# Design review of a minibinder against a bacterial cupin protein

The target is a bacterial cupin type-2 domain-containing protein, with this sequence: MKTRRVITTHDSEGKAVVAIDEISRDVVSFRPGATITNVWSTAGFPVDNAGAATAGVTDGAKDITGTTRDGGTVFRVIEYAPGVAPRNHRTNSIDYAVVLSGEIDMEMDGTVVTLRAGDVLVQRGTIHDWINRSDKPCVIAFVLIDARPVEHGGKVLTARG

Its binding site combines several loops with neighbouring strands. The starting design is a helical minibinder of 92 residues: SAMAEIKAWFKENGIWLAFLLAEKVEANDDAAQKELVDQLTDPEGKALAKQVTALLKQLNDSDDPEEQQELIGQIQETSEKLNPPVDKQIRV

A model of the two together, with the target as the first chain:
């Protein structure tokens, strides 16, 4: 699957312009059956949109070193093949996600939720695994926003997986 | 084989980048090995991935059971650093 990314900015007169319009080239896979397209990232809140991507500001996709970015956001699109290798994990983030195509099971401490194209998800730092039991790829867009570790009963639920 | 043993251990422990590297080493696909390493943007992670790759190559070429067991131990130790738990990745 190819993901087109369109990144906007401002020209020297403050007019809205397109900085980048391309098929995303930052495509990685670190486990069998999961293909990650990195779209953008930011650091700091509120986000500073004054930097111009066309003026030599670093492409936000190139600053991504992991699933999340400290003090910032990561925008990525992930394709999960049928039988994708398991990675039961937790991140210190709030994750906004939209299923773009296909279907997939989200497994959380024994609870299973089937998500299908058009479904939206908010993951509030919960441990989970992605299990594609279908015969088709599932594609999900994620925005992962750095969050405080979750505390429960006076103990920190540690990011793991 | 020793490669089959370490690959099974990678799967059991969820160290998937090292698993993928092992597959490309078995295939003698140097270009694919480099491509996997070059996906990493973190210099420390990239250096560890290169170390794991070199050890996997030595393991793949070894026919000495004693050497194989020593290499397996080194690969296990190094690869645990390569694919740390998510909490470590977040702190990097």
């Amino acid at each position: 699957m190819k993901t087109r990314r369109v990144i906007t900015t401002h020209d020297s007169e403050g007019k809205a312009v397109v900085a980048i319009d391309e098929i995303s080239r930052d495509v990685v896979s670190f486990r069998p059956g999961a293909t990650i397209t990195n779209v953008w990232s930011t650091a700091g809140f509120p986000v500073d949109n004054a930097g111009a991507a066309t003026a030599g500001v670093t492409d936000g996709a190139k600053d991504i070193t992991g699933t999340t970015r400290d003090g910032g956001t990561v925008f990525r699109v992930i394709e999960y093949a049928p039988g994708v290798a398991p990675r039961n994990h937790r991140t210190n983030s709030i994750d906004y996600a939209v299923v773009l195509s296909g279907e997939i099971d989200m497994e959380m401490d024994g609870t299973v939720v089937t998500l299908r194209a058009g479904d939206v998800l908010v993951q509030r730092g919960t441990i989970h695994d992605w299990i594609n039991r279908s015969d088709k790829p599932c594609v999900i867009a994620f925005v992962l926003i750095d969050a405080r570790p979750v505390e429960h009963g006076g103990k920190v639920l540690t990011a793991r997986g | 084989s020793a490669m089959a043993e370490i690959k099974a251990w990678f799967k059991e422990n969820g160290i998937w980048l090292a698993f993928l590297l092992a597959e490309k080493v078995e295939a003698n696909d140097d270009a694919a090995q480099k491509e996997l390493v070059d996906q990493l943007t973190d210099p420390e992670g990239k250096a560890l991935a290169k170390q794991v790759t070199a050890l996997l190559k030595q393991l793949n070429d070894s026919d000495d059971p004693e050497e194989q067991q020593e290499l397996i131990g080194q690969i296990q130790e190094t690869s645990e650093k390569l694919n740390p738990p998510v909490d470590k990745q977040i702190r990097v």

All structures and binding effects described here come from computation, and none is an experimental measurement. Initially, the binder's second and third helices meet the target loop from Val28 to Pro32, while its fifth helix lies by target Arg87. Edited residues always belong to the binder.

Trial 1. The edits are glutamine 39 to methionine and threonine 41 to methionine. Gln39, in the third helix, rests against target Val28 and Phe30 and hydrogen-bonds to the Ser29 backbone; loop residue Thr41 grazes target Ile64 and Thr65. The variant is predicted to bind far more weakly than the start. No reliable pose emerges, perhaps because methionine cannot donate glutamine's hydrogen bond.

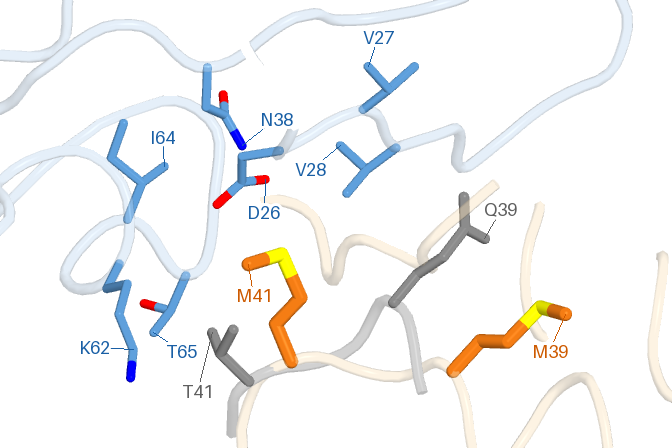
Glutamine 39 and threonine 41 to methionine, with old side chains gray, new ones orange, and target residues including Val28, Ile64 and Thr65 blue. Only one of the repeated predictions is pictured each time, with dashes for its possible hydrogen bonds; the text follows the consensus of the predictions, so the two can differ.

Trial 2. Phenylalanine 19 goes to tyrosine and glutamine 39 to tryptophan. Phe19, in the second helix, touches target Pro32, and Gln39 bonds to target Ser29. The modelled interaction gets much weaker, and the binder's placement is uncertain. A bulky indole may fit poorly where the slender amide sits.

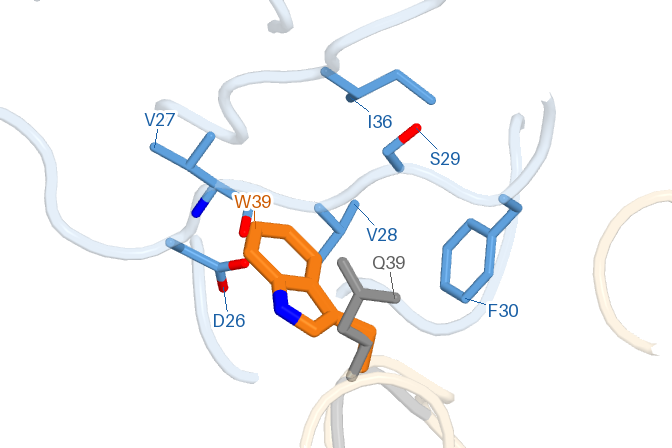
Glutamine 39 to tryptophan, overlaid on the earlier pose near target Val28, Ser29 and Phe30.

Trial 3. This trial changes leucine 40 to glycine and aspartate 87 to threonine. Loop residue Leu40 contacts target Phe30, and Asp87, in the fifth helix, contacts target Ala159. The pair is predicted to destabilize the complex severely, leaving no dependable pose. Glycine may both uncover Phe30 and loosen the binder's loop.

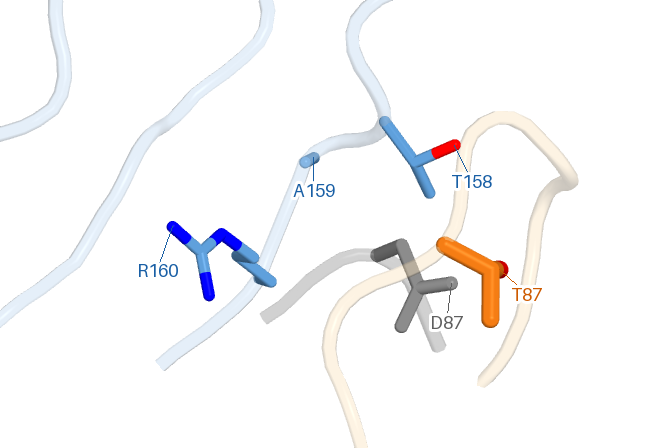
Aspartate 87 to threonine, overlaid on the earlier pose near target Thr158, Ala159 and Arg160.

Trial 4. The edits are leucine 17 to phenylalanine and isoleucine 90 to aspartate. Leu17, in the second helix, touches target Phe30 and shares a backbone hydrogen bond with it; Ile90, in the tail, has no steady contact. The variant is predicted to bind more tightly and becomes the running best. The pose shifts: Phe17 meets Phe30 without the hydrogen bond, and Asp90 brushes target Thr67. Aromatic packing or a more polar tail could be responsible.

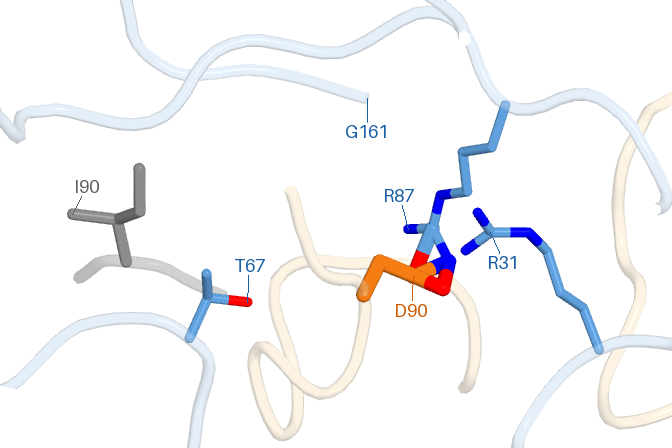
Isoleucine 90 to aspartate near target Arg31, Thr67 and Arg87, with the old binder overlaid on the new pose.

Trial 5. Glutamine 89 goes to isoleucine and valine 92 to leucine. Gln89, in the fifth helix, lightly touches target Phe30 and Thr67, while the terminal Val92 has no regular partner. The modelled interaction gets far weaker than that of the running best. With no trustworthy pose, contacts cannot explain the loss.

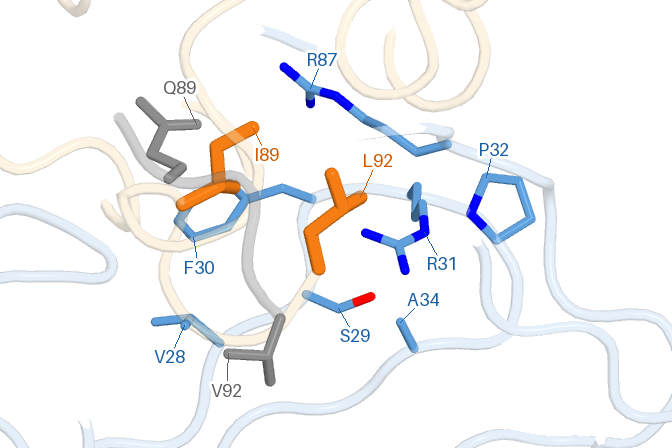
Valine 92 to leucine and glutamine 89 to isoleucine, overlaid on the earlier pose near target Phe30, Arg31 and Arg87.

Trial 6. The edits are leucine 36 to phenylalanine, in the third helix, and arginine 91 to asparagine, in the tail. The old residues only skim target Ser29 and Phe30, respectively. The variant is predicted to bind much more weakly. Its placement is unresolved, and such faint original contacts offer little explanation.

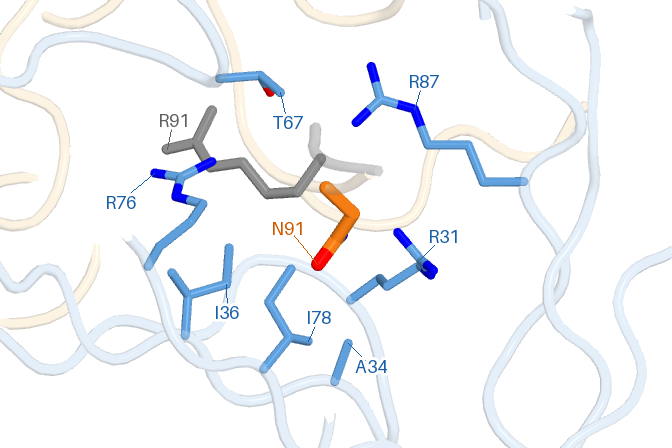
Arginine 91 to asparagine, with target Arg31, Thr67, Arg76 and Arg87.

Trial 7. Leucine 36 goes to arginine and glutamine 89 to methionine. Leu36 grazes target Ser29, and Gln89 grazes target Phe30 and Thr67. These edits are predicted to destabilize the complex greatly, and no clear pose results. Either original residue might support the binder's own shape.

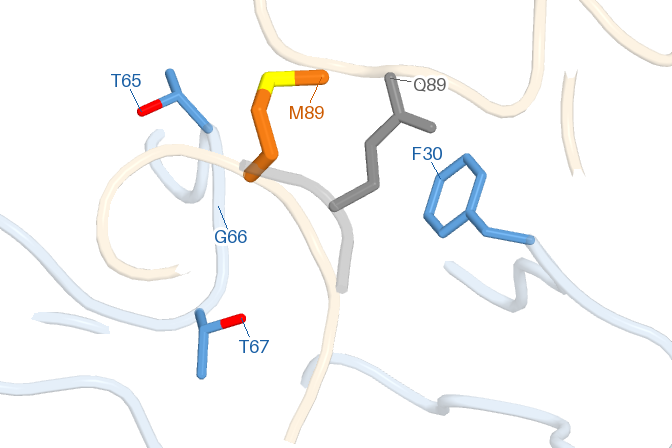
Glutamine 89 to methionine, with target Phe30, Thr65, Gly66 and Thr67.

Trial 8. The edits are phenylalanine 10 to leucine, in the first helix, and valine 92 to threonine. Neither old residue has a steady target contact. The modelled interaction gets far stronger, and both edits join the running best. Leu10 remains off the interface. Thr92 hydrogen-bonds to target Arg76, nestles against Ile78, Phe142 and Leu144, and bonds through its backbone to target His89, His128 and Trp130. Binder Thr41 gains a hydrogen bond to the target Thr65 backbone, and binder Val86 meets target Phe30. Threonine resembles valine in size but carries a hydroxyl, which plausibly suits this partly polar pocket, although Leu10 may contribute indirectly.

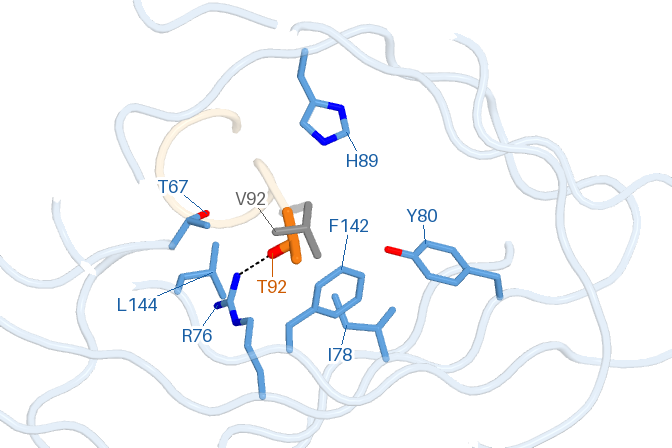
Valine 92 to threonine, with target Arg76, Ile78, His89, Phe142 and Leu144.

Trial 9. Leucine 20 and glutamine 39 both go to alanine. Leu20, in the second helix, spans target Phe30, Arg31 and Pro32, while Gln39 engages target Val28 through Phe30. The variant is predicted to bind far more weakly and has no reliable pose. Methyl groups are probably too short to cover this loop.

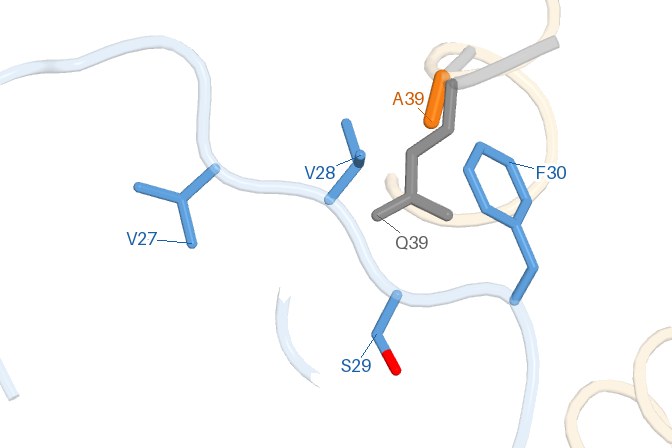
Glutamine 39 to alanine, overlaid on the earlier pose near target Val28, Ser29 and Phe30.

Trial 10. The edits are phenylalanine 17 to tyrosine and aspartate 90 to alanine. Both old residues touch target Phe30; in the running best, Asp90 also forms salt bridges with target Arg31 and Arg87. The modelled interaction gets much weaker, with no settled placement. Removing the charge between the arginines is a likely cause, though tyrosine's hydroxyl could also interfere.

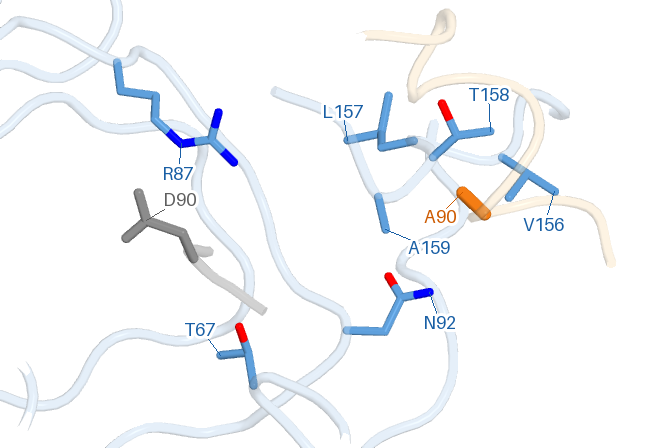
Aspartate 90 to alanine, overlaid on the earlier pose with target Thr67, Arg87 and Ala159.

Trial 11. Phenylalanine 19 goes to lysine and leucine 36 to methionine. Phe19 lies against target Pro32, and Leu36 brushes target Ser29. The pair is predicted to destabilize the complex sharply, leaving the pose uncertain. Aromatic rings stack well on proline, and lysine may be a poor substitute.

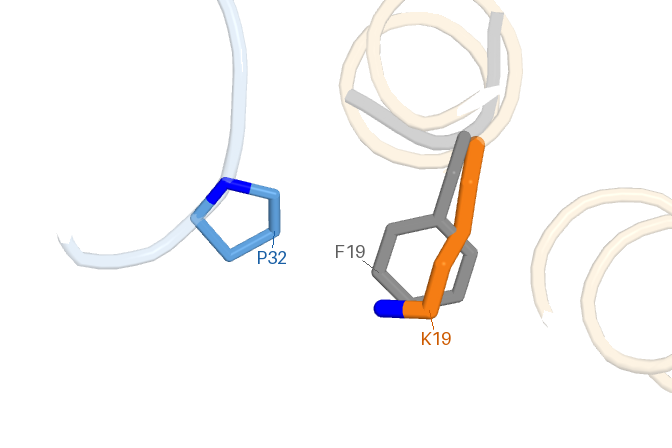
Phenylalanine 19 to lysine, overlaid on the earlier pose beside target Pro32.

Trial 12. The edits are aspartate 87 to asparagine and glutamine 89 to arginine. Binder Asp87 now forms a salt bridge with target Arg87; Gln89 contacts target Phe30 and bonds through its backbone to Thr67 and Arg76. The variant is predicted to bind much more weakly. In a shifted pose, Asn87 only grazes target Gly66, Arg89 has no steady partner, and binder Lys88 loses its bonds to target Thr67. A more positive tail probably suits this arginine-rich site poorly.

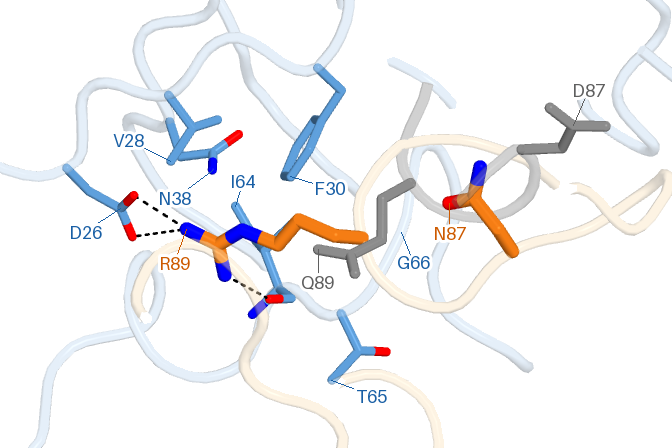
Glutamine 89 to arginine and aspartate 87 to asparagine, with target Phe30, Ile64, Thr65 and Gly66.

Trial 13. Glycine 14, in a loop, goes to glutamine, and glycine 45, in the fourth helix, to alanine. Neither glycine has a steady target contact. The pair is predicted to stabilize the complex and is carried into the running best. Gln14 just reaches target Pro86 and Arg87, while Ala45 stays off the interface. Contacts explain little here, but replacing flexible glycines may steady the fold.

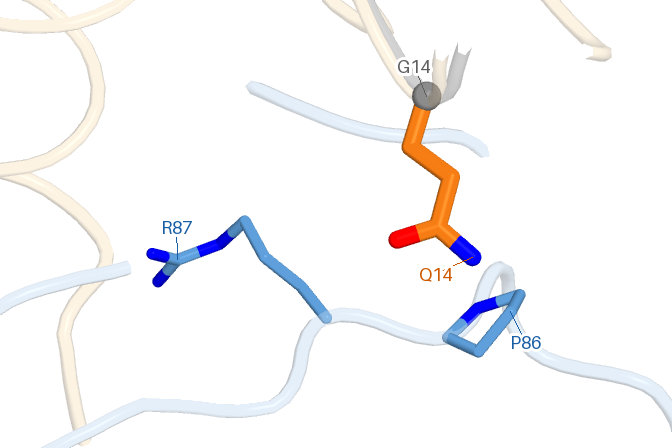
Glycine 14 to glutamine, beside target Pro86 and Arg87.

Trial 14. This trial changes phenylalanine 19 to leucine and glutamine 39 to lysine. Phe19 covers target Pro32, and Gln39 engages target Val28, Ser29 and Phe30. The modelled interaction gets far weaker. Leu19 scarcely reaches Pro32, Lys39 retains only Val28, and binder Thr92 loses its bond to target Trp130. Thinner packing and the missing Ser29 hydrogen bond may both matter.

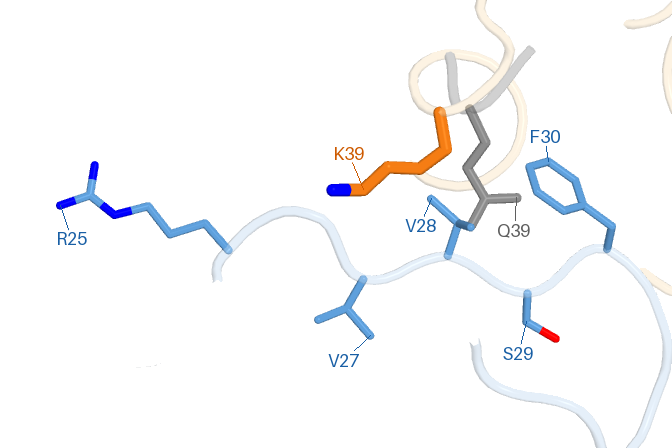
Glutamine 39 to lysine, with target Val28, Ser29 and Phe30.

Trial 15. The edits are aspartate 90 to phenylalanine and threonine 92 to valine. Asp90 bridges target Arg31 and Arg87, and Thr92 occupies the pocket at target Arg76. The variant is predicted to bind far more weakly. Phe90 merely skims target Thr65 and Thr67, Val92 skims target Phe30 and Arg87, and binder Val86 and Lys88 lose contacts. Without the acidic side chain and the hydroxyl, the tail apparently loses its anchorage.

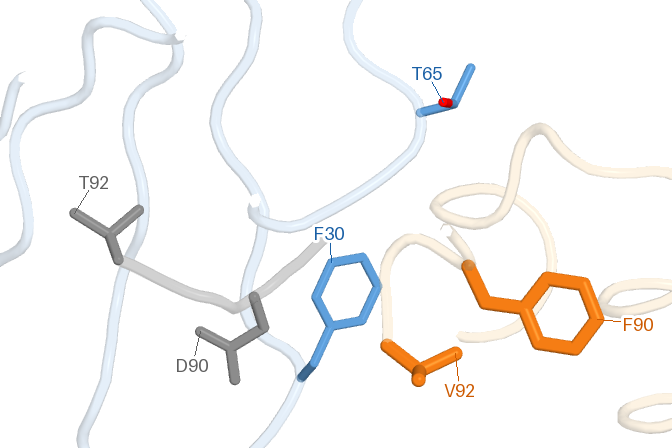
Threonine 92 to valine and aspartate 90 to phenylalanine near target Phe30 and Thr65, with the old binder overlaid on the new pose.

Trial 16. Leucine 20 goes to phenylalanine and threonine 41 to methionine. Leu20 spans target Phe30 through Pro32, and Thr41 hydrogen-bonds to the target Thr65 backbone. The edits are predicted to destabilize the complex greatly. Both new residues keep the same packing partners, but Met41 lacks the hydrogen bond. That loss, or crowding by Phe20, could account for the result.

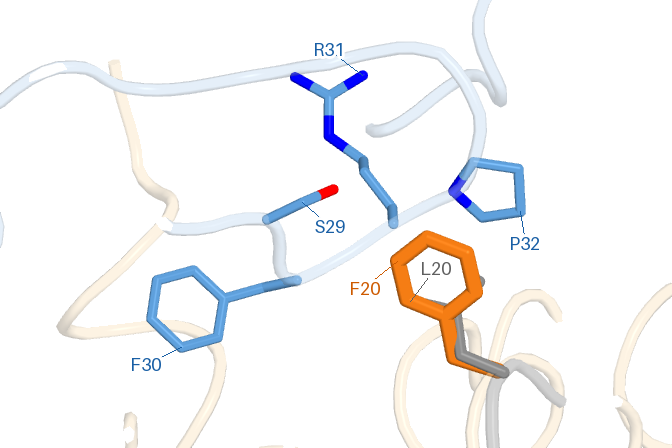
Leucine 20 to phenylalanine, with target Phe30, Arg31 and Pro32.

Trial 17. Threonine 41 and threonine 92 both go to tyrosine. Thr41 bonds to target Thr65, and Thr92 sits in the pocket at target Arg76. The modelled interaction gets much weaker. The pose shifts, with Tyr41 contacting target Phe30 and Ile64 through Gly66 and hydrogen-bonding to Asn38. Tyr92 touches only target Phe30, and binder Asp87 loses its salt bridge. Tyrosine may be too large for the pocket, or Tyr41 may displace the binder.

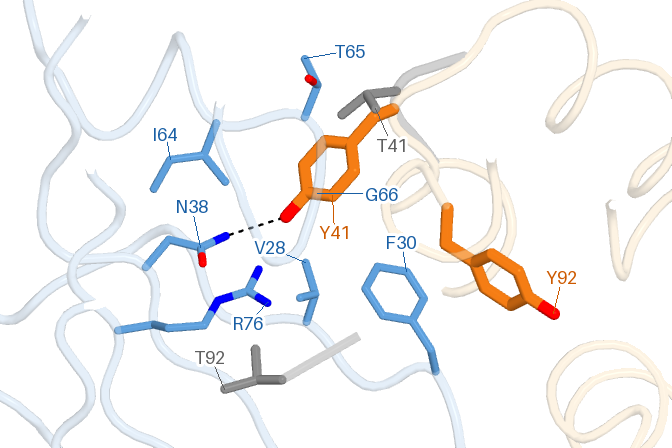
Threonines 92 and 41 to tyrosine near target Phe30, Asn38, Thr65 and Arg76, with the old binder overlaid on the new pose.

The best design overall comes from trial 13 and is predicted to bind far more tightly than the start, with a confidently modelled interface. It carries Leu10, Gln14, Phe17, Ala45, Asp90 and Thr92: SAMAEIKAWLKENQIWFAFLLAEKVEANDDAAQKELVDQLTDPEAKALAKQVTALLKQLNDSDDPEEQQELIGQIQETSEKLNPPVDKQDRT

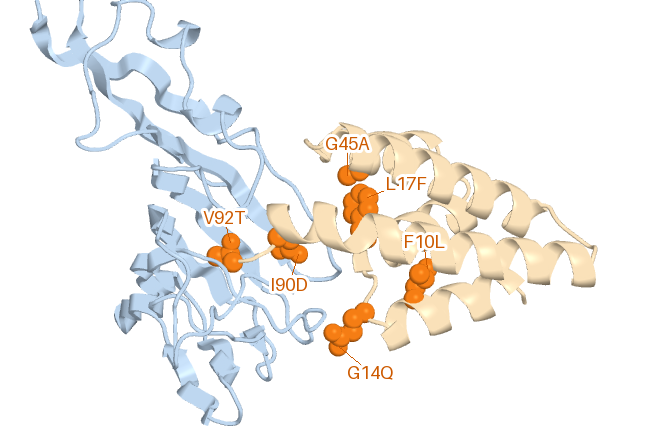
The final complex, with the target pale blue, the binder pale orange, and side chains that differ from the start as orange spheres.

The predictions favor a binder that covers the target loop around Phe30 and tucks its tail into the pocket at target Arg76. Binder Trp16, Phe17, Phe19, Leu20, Leu40 and Val86 supply the aromatic and aliphatic cover. Beside them, Gln39 and Thr41 offer polar side chains that hydrogen-bond to the target backbone.

Toward the binder's C-terminus, the predictions favor acidic residues at 87 and 90 facing target arginines, backbone hydrogen bonds from residues 88 through 91 to target Thr67, and a small, hydroxyl-bearing threonine at 92. They disfavor variants that remove those acids, enlarge residue 92, trim the hydrophobic cover, or replace binder Leu36, Gln39, Thr41, Gln89 or Arg91. Because every trial pairs its edits, each preference at a single position remains an inference.